The binder, a nanobody, covered a patch of a Rhizobiaceae thermonuclease family protein where helices, a strand edge and adjoining loops came together. This surface offered nonpolar side chains, exposed backbone groups and several acidic residues.

Target sequence: MPLISLLAGLLAASTFVSPAPALQGLEIASAFETQSFTVIDGDTIRLDDGTRVRLNGFNAPESHKPQCDREAILGNRAKERLEELSATGRTQVMQVPCACKPGTEGTDKCNYGRSCGILTLNGRDAGKILISEGLAVPFICGKDRCPRTPRPWCN

Starting nanobody: EVQLVESGGGLVKPGGSLRLSCAASGFTVSGKLLAWFRQAPGKEREFVSAIDKNDNTYYVDSVKGRFTISRDNAKNSLYLQMNSLRAEDTAVYYCAAKFINPETRPIKVYWGQGTLVTVSS

Predicted starting complex, target first:
């Protein structure tokens, strides 16, 4: 439903108003009807049943075994930012197939034994948000394999 | 243990006022997303008001100008001042909080048990 058409015929002094306050209230309300999970690092979460989920589409700096101090700092920031976003908005987790050799999903040969998924925050992909804030980089895989993992935080 | 305990409900005449309180324990209310919801008999639970980490406040249209949400960090409590009450405001009111549990680390929503507000002649 495009609100852009409401700009026709308005004076420049007319405010282009953000979505109506009622719409913002409905978005905040939906934050209270979401699934529980734990953030492990900037691109990995754990569900209540213990399942670890690698969030597809991006790579965050490592907070656990960083290659340098800059990566450690950015990794902690990415983790904390994902926690903040998840604690203040509506979250949805959708598990998706991993880009692994057929027959290896669920084993150590695929993604270190993690499931793969997409996390959205108020309908936006969490990876895209972190990338836009400088806390992650794109990481796009093919059907059954991934390119070299991008880690551009240590020179 | 995280707990939210509502109080301040009761019977009030139309046009009257009540102040609901929600005492929190097991976490600090500062910087958290907090809300009031309500559920009238035979209806689904509905959003009433929220206050976010930056103290921005949000209200459903039917209560704007009559209800005020606030947070008191020193008392670790959330409040809902309800003025100009109407029969339609009759419901059980629930306090809710969303945050990262400091001990177990999940991002989770916690709910109180509710307090009954009845607006009747």
């Amino acid at each position: 439903m495009p609100l852009i058409s409401l700009l026709a015929g308005l004076l420049a002094a007319s405010t282009f108003v953000s979505p109506a306050p009622a719409l913002q209230g409905l978005e905040i309300a939906s934050a209270f009807e979401t699934q529980s999970f734990t953030v492990i690092d900037g691109d990995t979460i754990r569900l209540d049943d213990g399942t670890r989920v690698r969030l597809n589409g991006f790579n965050a700096p490592e907070s656990h075994k960083p290659q340098c101090d800059r990566e450690a700092i950015l990794g902690n920031r990415a983790k904390e930012r994902l926690e903040e976003l998840s604690a203040t908005g509506r979250t949805q987790v959708m598990q998706v197939p991993c880009a692994c050799k057929p027959g290896t999903e669920g084993t150590d040969k695929c993604n270190y034994g993690r499931s793969c998924g997409i996390l959205t925050l108020n309908g936006r992909d969490a990876g895209k948000i972190l990338i836009s804030e400088g806390l992650a980089v794109p990481f796009i895989c093919g059907k059954d394999r991934c390119p070299r993992t991008p880690r551009p935080w240590c020179n | 243990e995280v707990q939210l305990v509502e109080s301040g409900g009761g019977l009030v005449k139309p046009g009257g006022s009540l102040r609901l309180s929600c005492a929190a324990s097991g976490f600090t209310v500062s910087g958290k997303l907090l809300a009031w919801f309500r559920q009238a008999p035979g209806k689904e639970r509905e959003f009433v008001s929220a206050i976010d980490k930056n103290d921005n406040t949000y209200y459903v249209d039917s209560v704007k100008g009559r209800f005020t949400i606030s947070r008191d960090n020193a008392k670790n409590s959330l409040y809902l001042q309800m003025n100009s009450l109407r029969a339609e405001d009759t419901a059980v009111y629930y306090c809710a909080a969303k945050f990262i549990n400091p001990e177990t680390r999940p991002i989770k929503v916690y709910w109180g048990q509710g307090t009954l507000v009845t607006v009747s002649s």

Numbering ran sequentially along each chain, without an antibody scheme. At the start, the nanobody's framework and binding loops surrounded target Phe32, while its third loop, CDR3, also reached target Ser36 and Phe37 and the helix bearing Glu83. Each mutant was compared with the reference, the best design up to that point. All structures, and every gain, loss or neutral effect, were estimated by computation rather than measured.

## Mutant 1: Lys108

Glycine in place of Lys108 in CDR3 ranked worse. The lysine had rested against target Ser36, which glycine hardly reached. The lost packing, or the extra flexibility that glycine gives a backbone, may have been responsible.

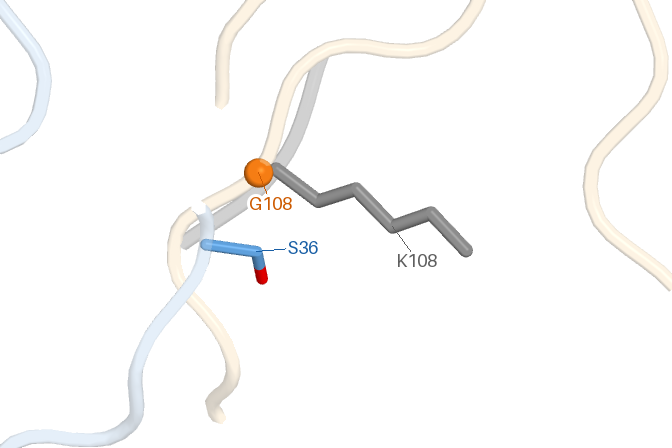
Glycine in place of Lys108 beside target Ser36, with the old side chain gray, the new residue orange and the target blue. Each close-up shows one of several predicted models, with close polar atoms joined by dashes; only those that persist from model to model count as bonds in the text.

## Mutant 2: Lys98

With glutamine in place of Lys98 in CDR3, the predicted effect was strongly negative. Lysine had hydrogen-bonded to target Thr34 and the backbone of Ala31, Ser86 and Gly89. The mutant could not be placed reliably, but a shorter, neutral side chain probably could not sustain that network.

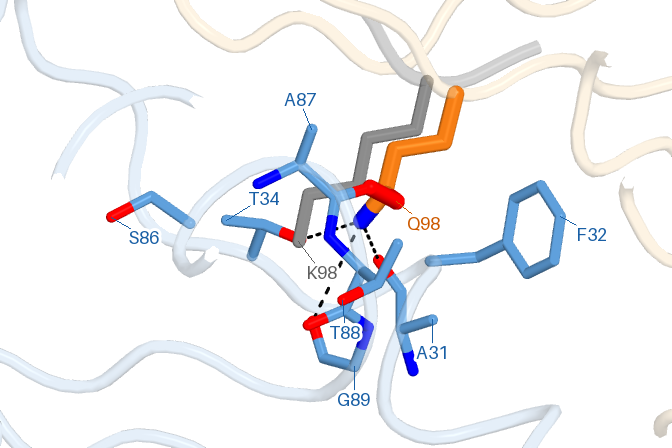
Glutamine in place of Lys98, near target Ala31, Thr34, Ser86 and Gly89.

## Mutant 3: Ile100

The calculation disfavored tyrosine in place of Ile100. Both side chains lay against target Glu83, so the contacts did not explain the difference. An aromatic ring may have been too bulky for this part of CDR3.

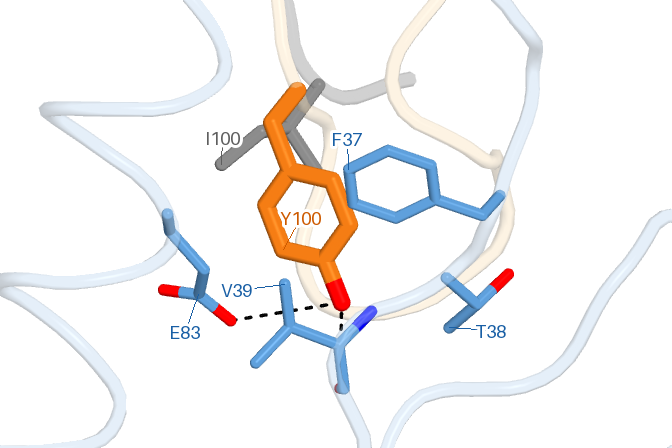
Tyrosine in place of Ile100, with target Phe37, Thr38, Val39 and Glu83.

## Mutant 4: Ile100

Leucine in place of Ile100 ranked better and was carried into the reference. The contact with target Glu83 persisted. Because leucine matches isoleucine in size but branches farther from the backbone, the benefit plausibly came from shape.

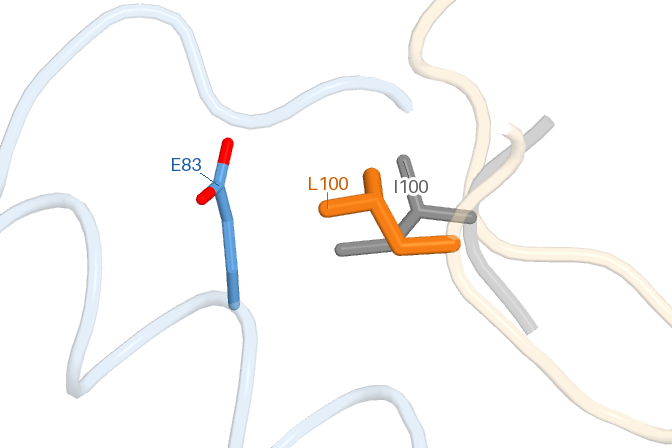
Leucine in place of Ile100, beside target Glu83.

## Mutant 5: Ile107

Valine in place of Ile107 in CDR3 was expected to reduce affinity sharply. It kept the backbone hydrogen bonds to target Ser36 and Phe37 and still met Ser86 and Ala87, but lost isoleucine's packing against target Phe37 and Glu83. One carbon smaller, valine apparently left the site underfilled.

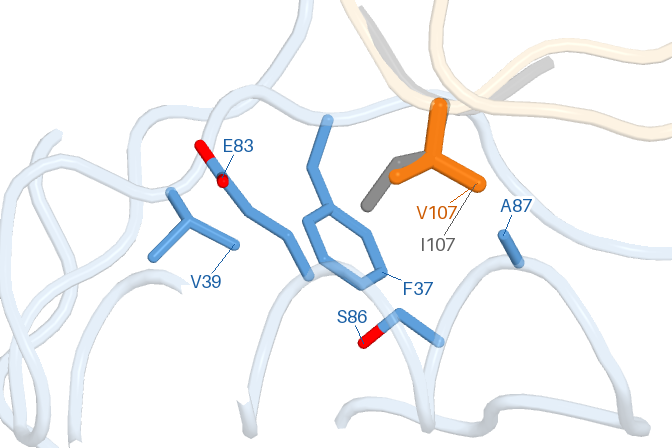
Valine in place of Ile107, among target Phe37, Glu83, Ser86 and Ala87.

## Mutant 6: Ile107

Phenylalanine in place of Ile107 ranked far worse. No dependable model of the complex emerged, leaving its contacts unknown. The space that isoleucine occupied between the target's strand and helix probably could not accept a large, rigid ring.

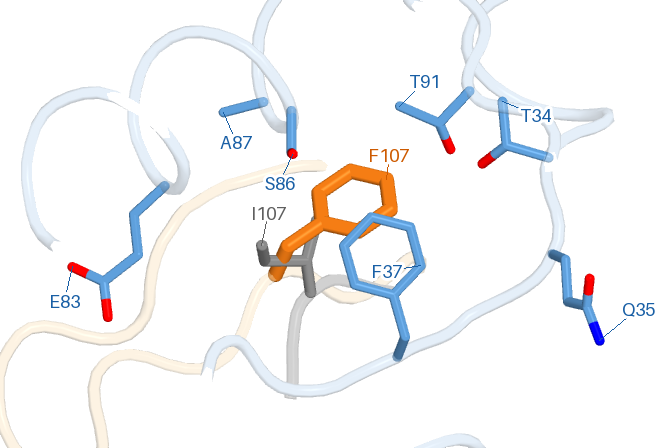
Phenylalanine in place of Ile107, near target Phe37, Glu83, Ser86 and Ala87.

## Mutant 7: Pro106

For glutamate in place of Pro106, the predicted effect was positive, and this mutant became the reference. Both residues only grazed target Ser36, Phe37 and Thr38, and binder Ile107 lost its backbone hydrogen bond to Ser36. The contacts therefore gave no reason for the gain, although removing proline's constraint may have helped CDR3 settle.

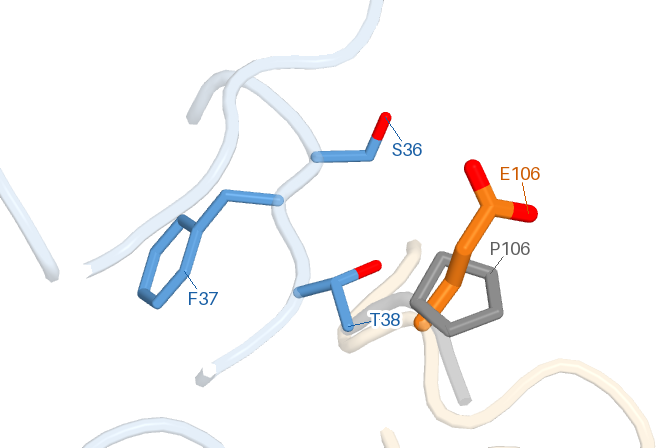
Glutamate in place of Pro106, alongside target Ser36, Phe37 and Thr38.

## Mutant 8: Ala97

Tryptophan in place of Ala97 was heavily disfavored by the calculation. Neither residue made more than marginal contact with target Phe32. With no explanation at the interface, one possibility was that the large ring crowded the nanobody's own structure at the base of CDR3.

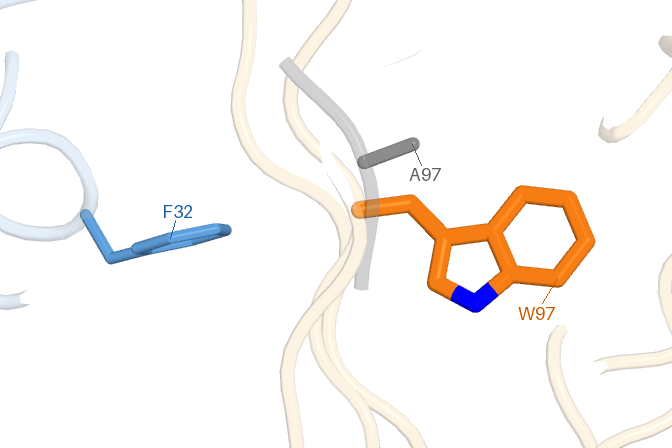
Tryptophan in place of Ala97, near target Phe32.

## Mutant 9: Glu106

Lysine in place of Glu106 ranked about the same, and glutamate stayed. Where glutamate had skimmed the target strand, lysine formed a salt bridge with target Asp48. Exposed ion pairs often contribute little because water competes for both charges, which may have applied here.

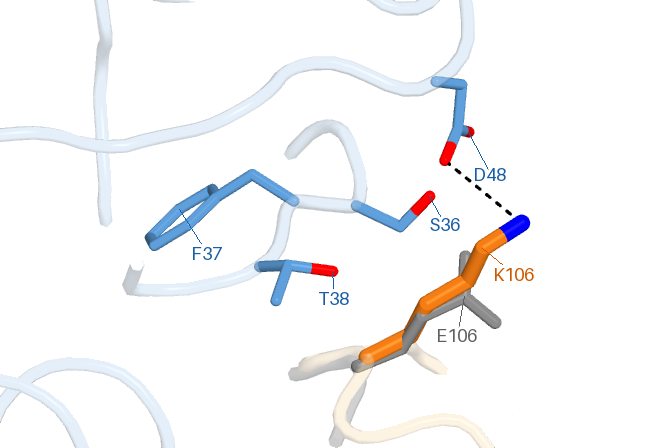
Lysine in place of Glu106, with target Ser36, Phe37, Thr38 and Asp48.

## Mutant 10: Val109

Aspartate in place of Val109 in CDR3 had a large negative predicted effect. Like valine, it lay against target Phe32, and binder Lys98 gained a contact with that ring. The likely cost was chemical, since a carboxylate pressed against a nonpolar surface sheds water with little compensation.

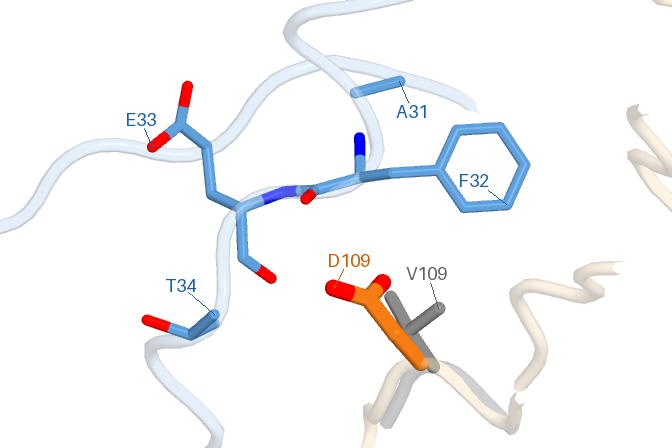
Aspartate in place of Val109, beside target Phe32 and its neighbors.

## Mutant 11: Ile107

The calculation strongly disfavored histidine in place of Ile107. Isoleucine had nestled against target Phe37, Ser86 and Ala87, whereas the mutant's position on the target was uncertain. Together with valine and phenylalanine, this polar ring suggested a need for an aliphatic side chain of closely matched size.

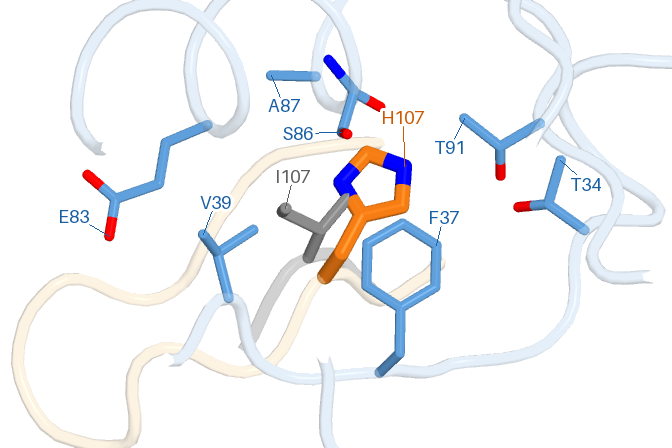
Histidine in place of Ile107, near target Phe37, Ser86 and Ala87.

## Mutant 12: Tyr58

Valine in place of Tyr58 in CDR2 was expected to leave affinity essentially unchanged and was not retained. Tyrosine had touched target Ile28, while valine touched Gly25 on the same helical stretch. One contact may simply have compensated for the other.

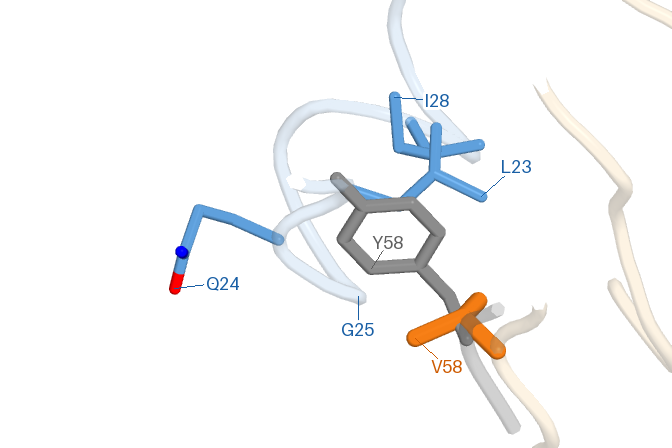
Valine in place of Tyr58, with target Gln24, Gly25 and Ile28.

## Mutant 13: Leu100

Tyrosine in place of Leu100 ranked far worse. It preserved the packing against target Glu83 and added a hydrogen bond to it. However, binder Arg105 lost its salt bridge to Glu83 and gained a backbone hydrogen bond to target Thr38. That exchange may have contributed, though poor accommodation of the ring would fit both tyrosine mutants.

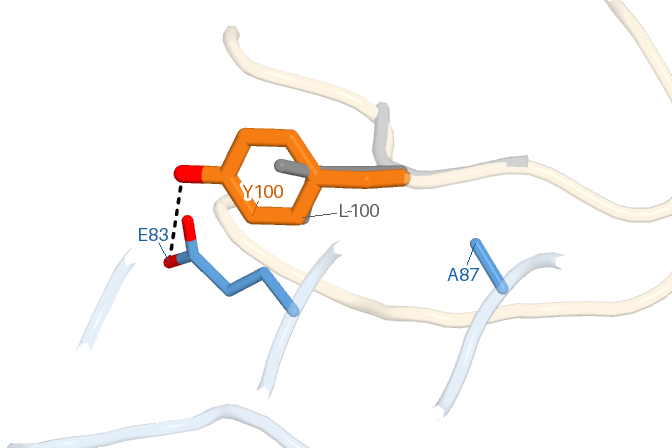
Tyrosine in place of Leu100, beside target Glu83 and Ala87.

## Mutant 14: Phe99

Leucine in place of Phe99 was expected to enhance affinity, and the change joined the reference. Old and new side chains alike only brushed target Ala87, leaving the gain unexplained by contacts. The smaller residue perhaps suited the conformation of CDR3.

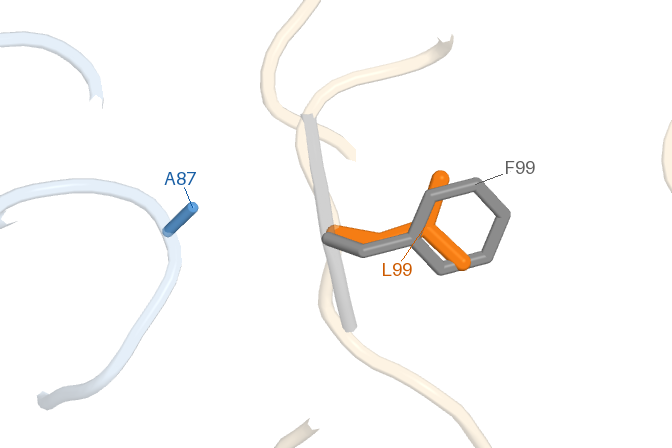
Leucine in place of Phe99, near target Ala87.

## Mutant 15: Glu106

In the reference now carrying Leu99, lysine in place of Glu106 had a neutral predicted effect, so glutamate remained. Here glutamate both touched and hydrogen-bonded to target Ser36. Lysine kept the packing but traded the hydrogen bond for a salt bridge with target Asp48. The repeated tie between opposite charges suggested that the earlier gain came from removing proline.

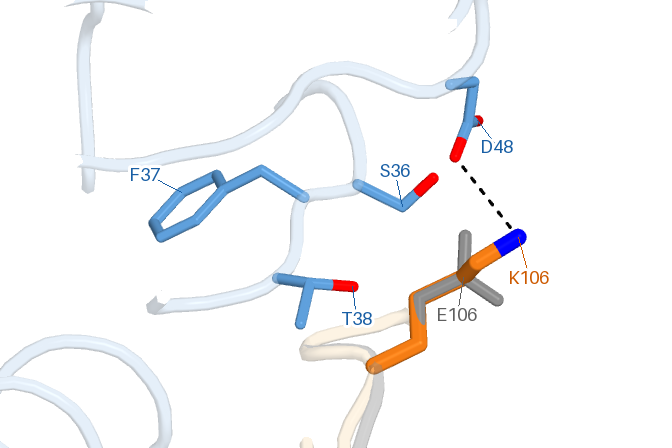
Lysine in place of Glu106, near target Ser36 and Asp48.

## Mutant 16: Ala50

Phenylalanine in place of Ala50 in CDR2 was expected to reduce affinity greatly. Alanine had sat against target Ile28, whereas the ring met Phe32 and Arg90. Binder Leu33 and Tyr58 also lost contact with Ile28, and Lys98 exchanged a hydrogen bond to the backbone of target Ala31 for one to that of Ser86. Such widespread differences suggested that the added bulk shifted the whole nanobody.

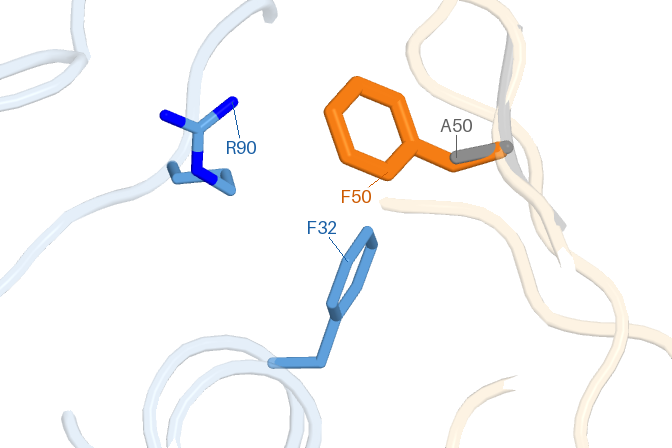
Phenylalanine in place of Ala50 near target Phe32 and Arg90, with the old binder superimposed on the new pose.

## Mutant 17: Ala96

Glutamate in place of Ala96 ranked far worse. The alanine, at the start of CDR3, had contacted target Phe32, and the mutant yielded no trustworthy arrangement of the two proteins. A longer, charged side chain probably clashed with both the size and the nonpolar character of this site.

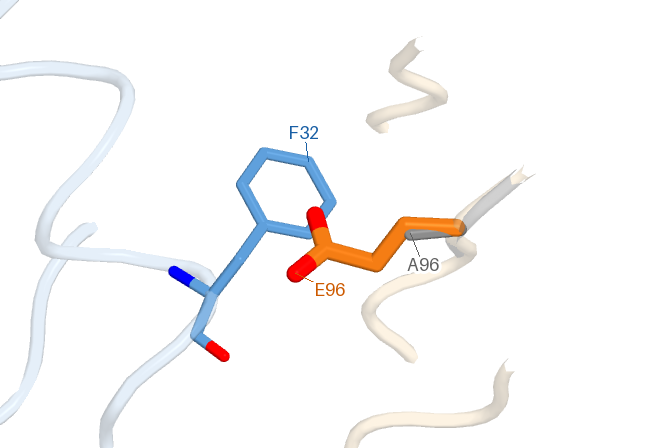
Glutamate in place of Ala96 near target Phe32, with the mutant superimposed on the earlier design's pose.

## The resulting design

The best design carried leucine in place of Phe99, leucine in place of Ile100 and glutamate in place of Pro106. It ranked far better than the starting nanobody, and its interface was predicted with confidence.

Final nanobody: EVQLVESGGGLVKPGGSLRLSCAASGFTVSGKLLAWFRQAPGKEREFVSAIDKNDNTYYVDSVKGRFTISRDNAKNSLYLQMNSLRAEDTAVYYCAAKLLNPETREIKVYWGQGTLVTVSS

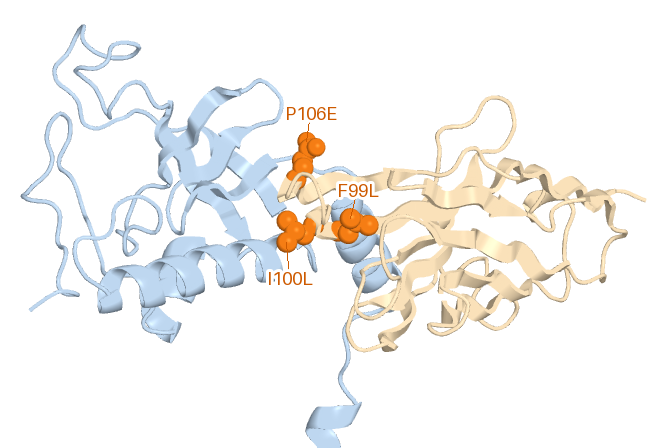
The final complex, with the target pale blue, the binder pale orange and the side chains that differ from the start as orange spheres.

The predictions favored a nonpolar cradle for target Phe32, built from binder Leu33, Ala35, Phe37, Ala96 and Val109, with a small residue at binder position 50 against target Ile28. They also favored Lys98 for hydrogen bonding to the target's backbone and threonines, and Ile107 for packing between strand and helix while its backbone paired with target Phe37. Beside target Glu83, the preferred arrangement was leucine at binder position 100 with the Arg105 salt bridge intact.

Elsewhere on the binder, leucine was preferred to phenylalanine at 99, glutamate or lysine served at 106, and tyrosine or valine served at 58. The calculations argued against acidic residues at 96 and 109, large rings at 50, 97 and 100, glutamine at 98, glycine at 108, and either a smaller side chain or a ring at 107.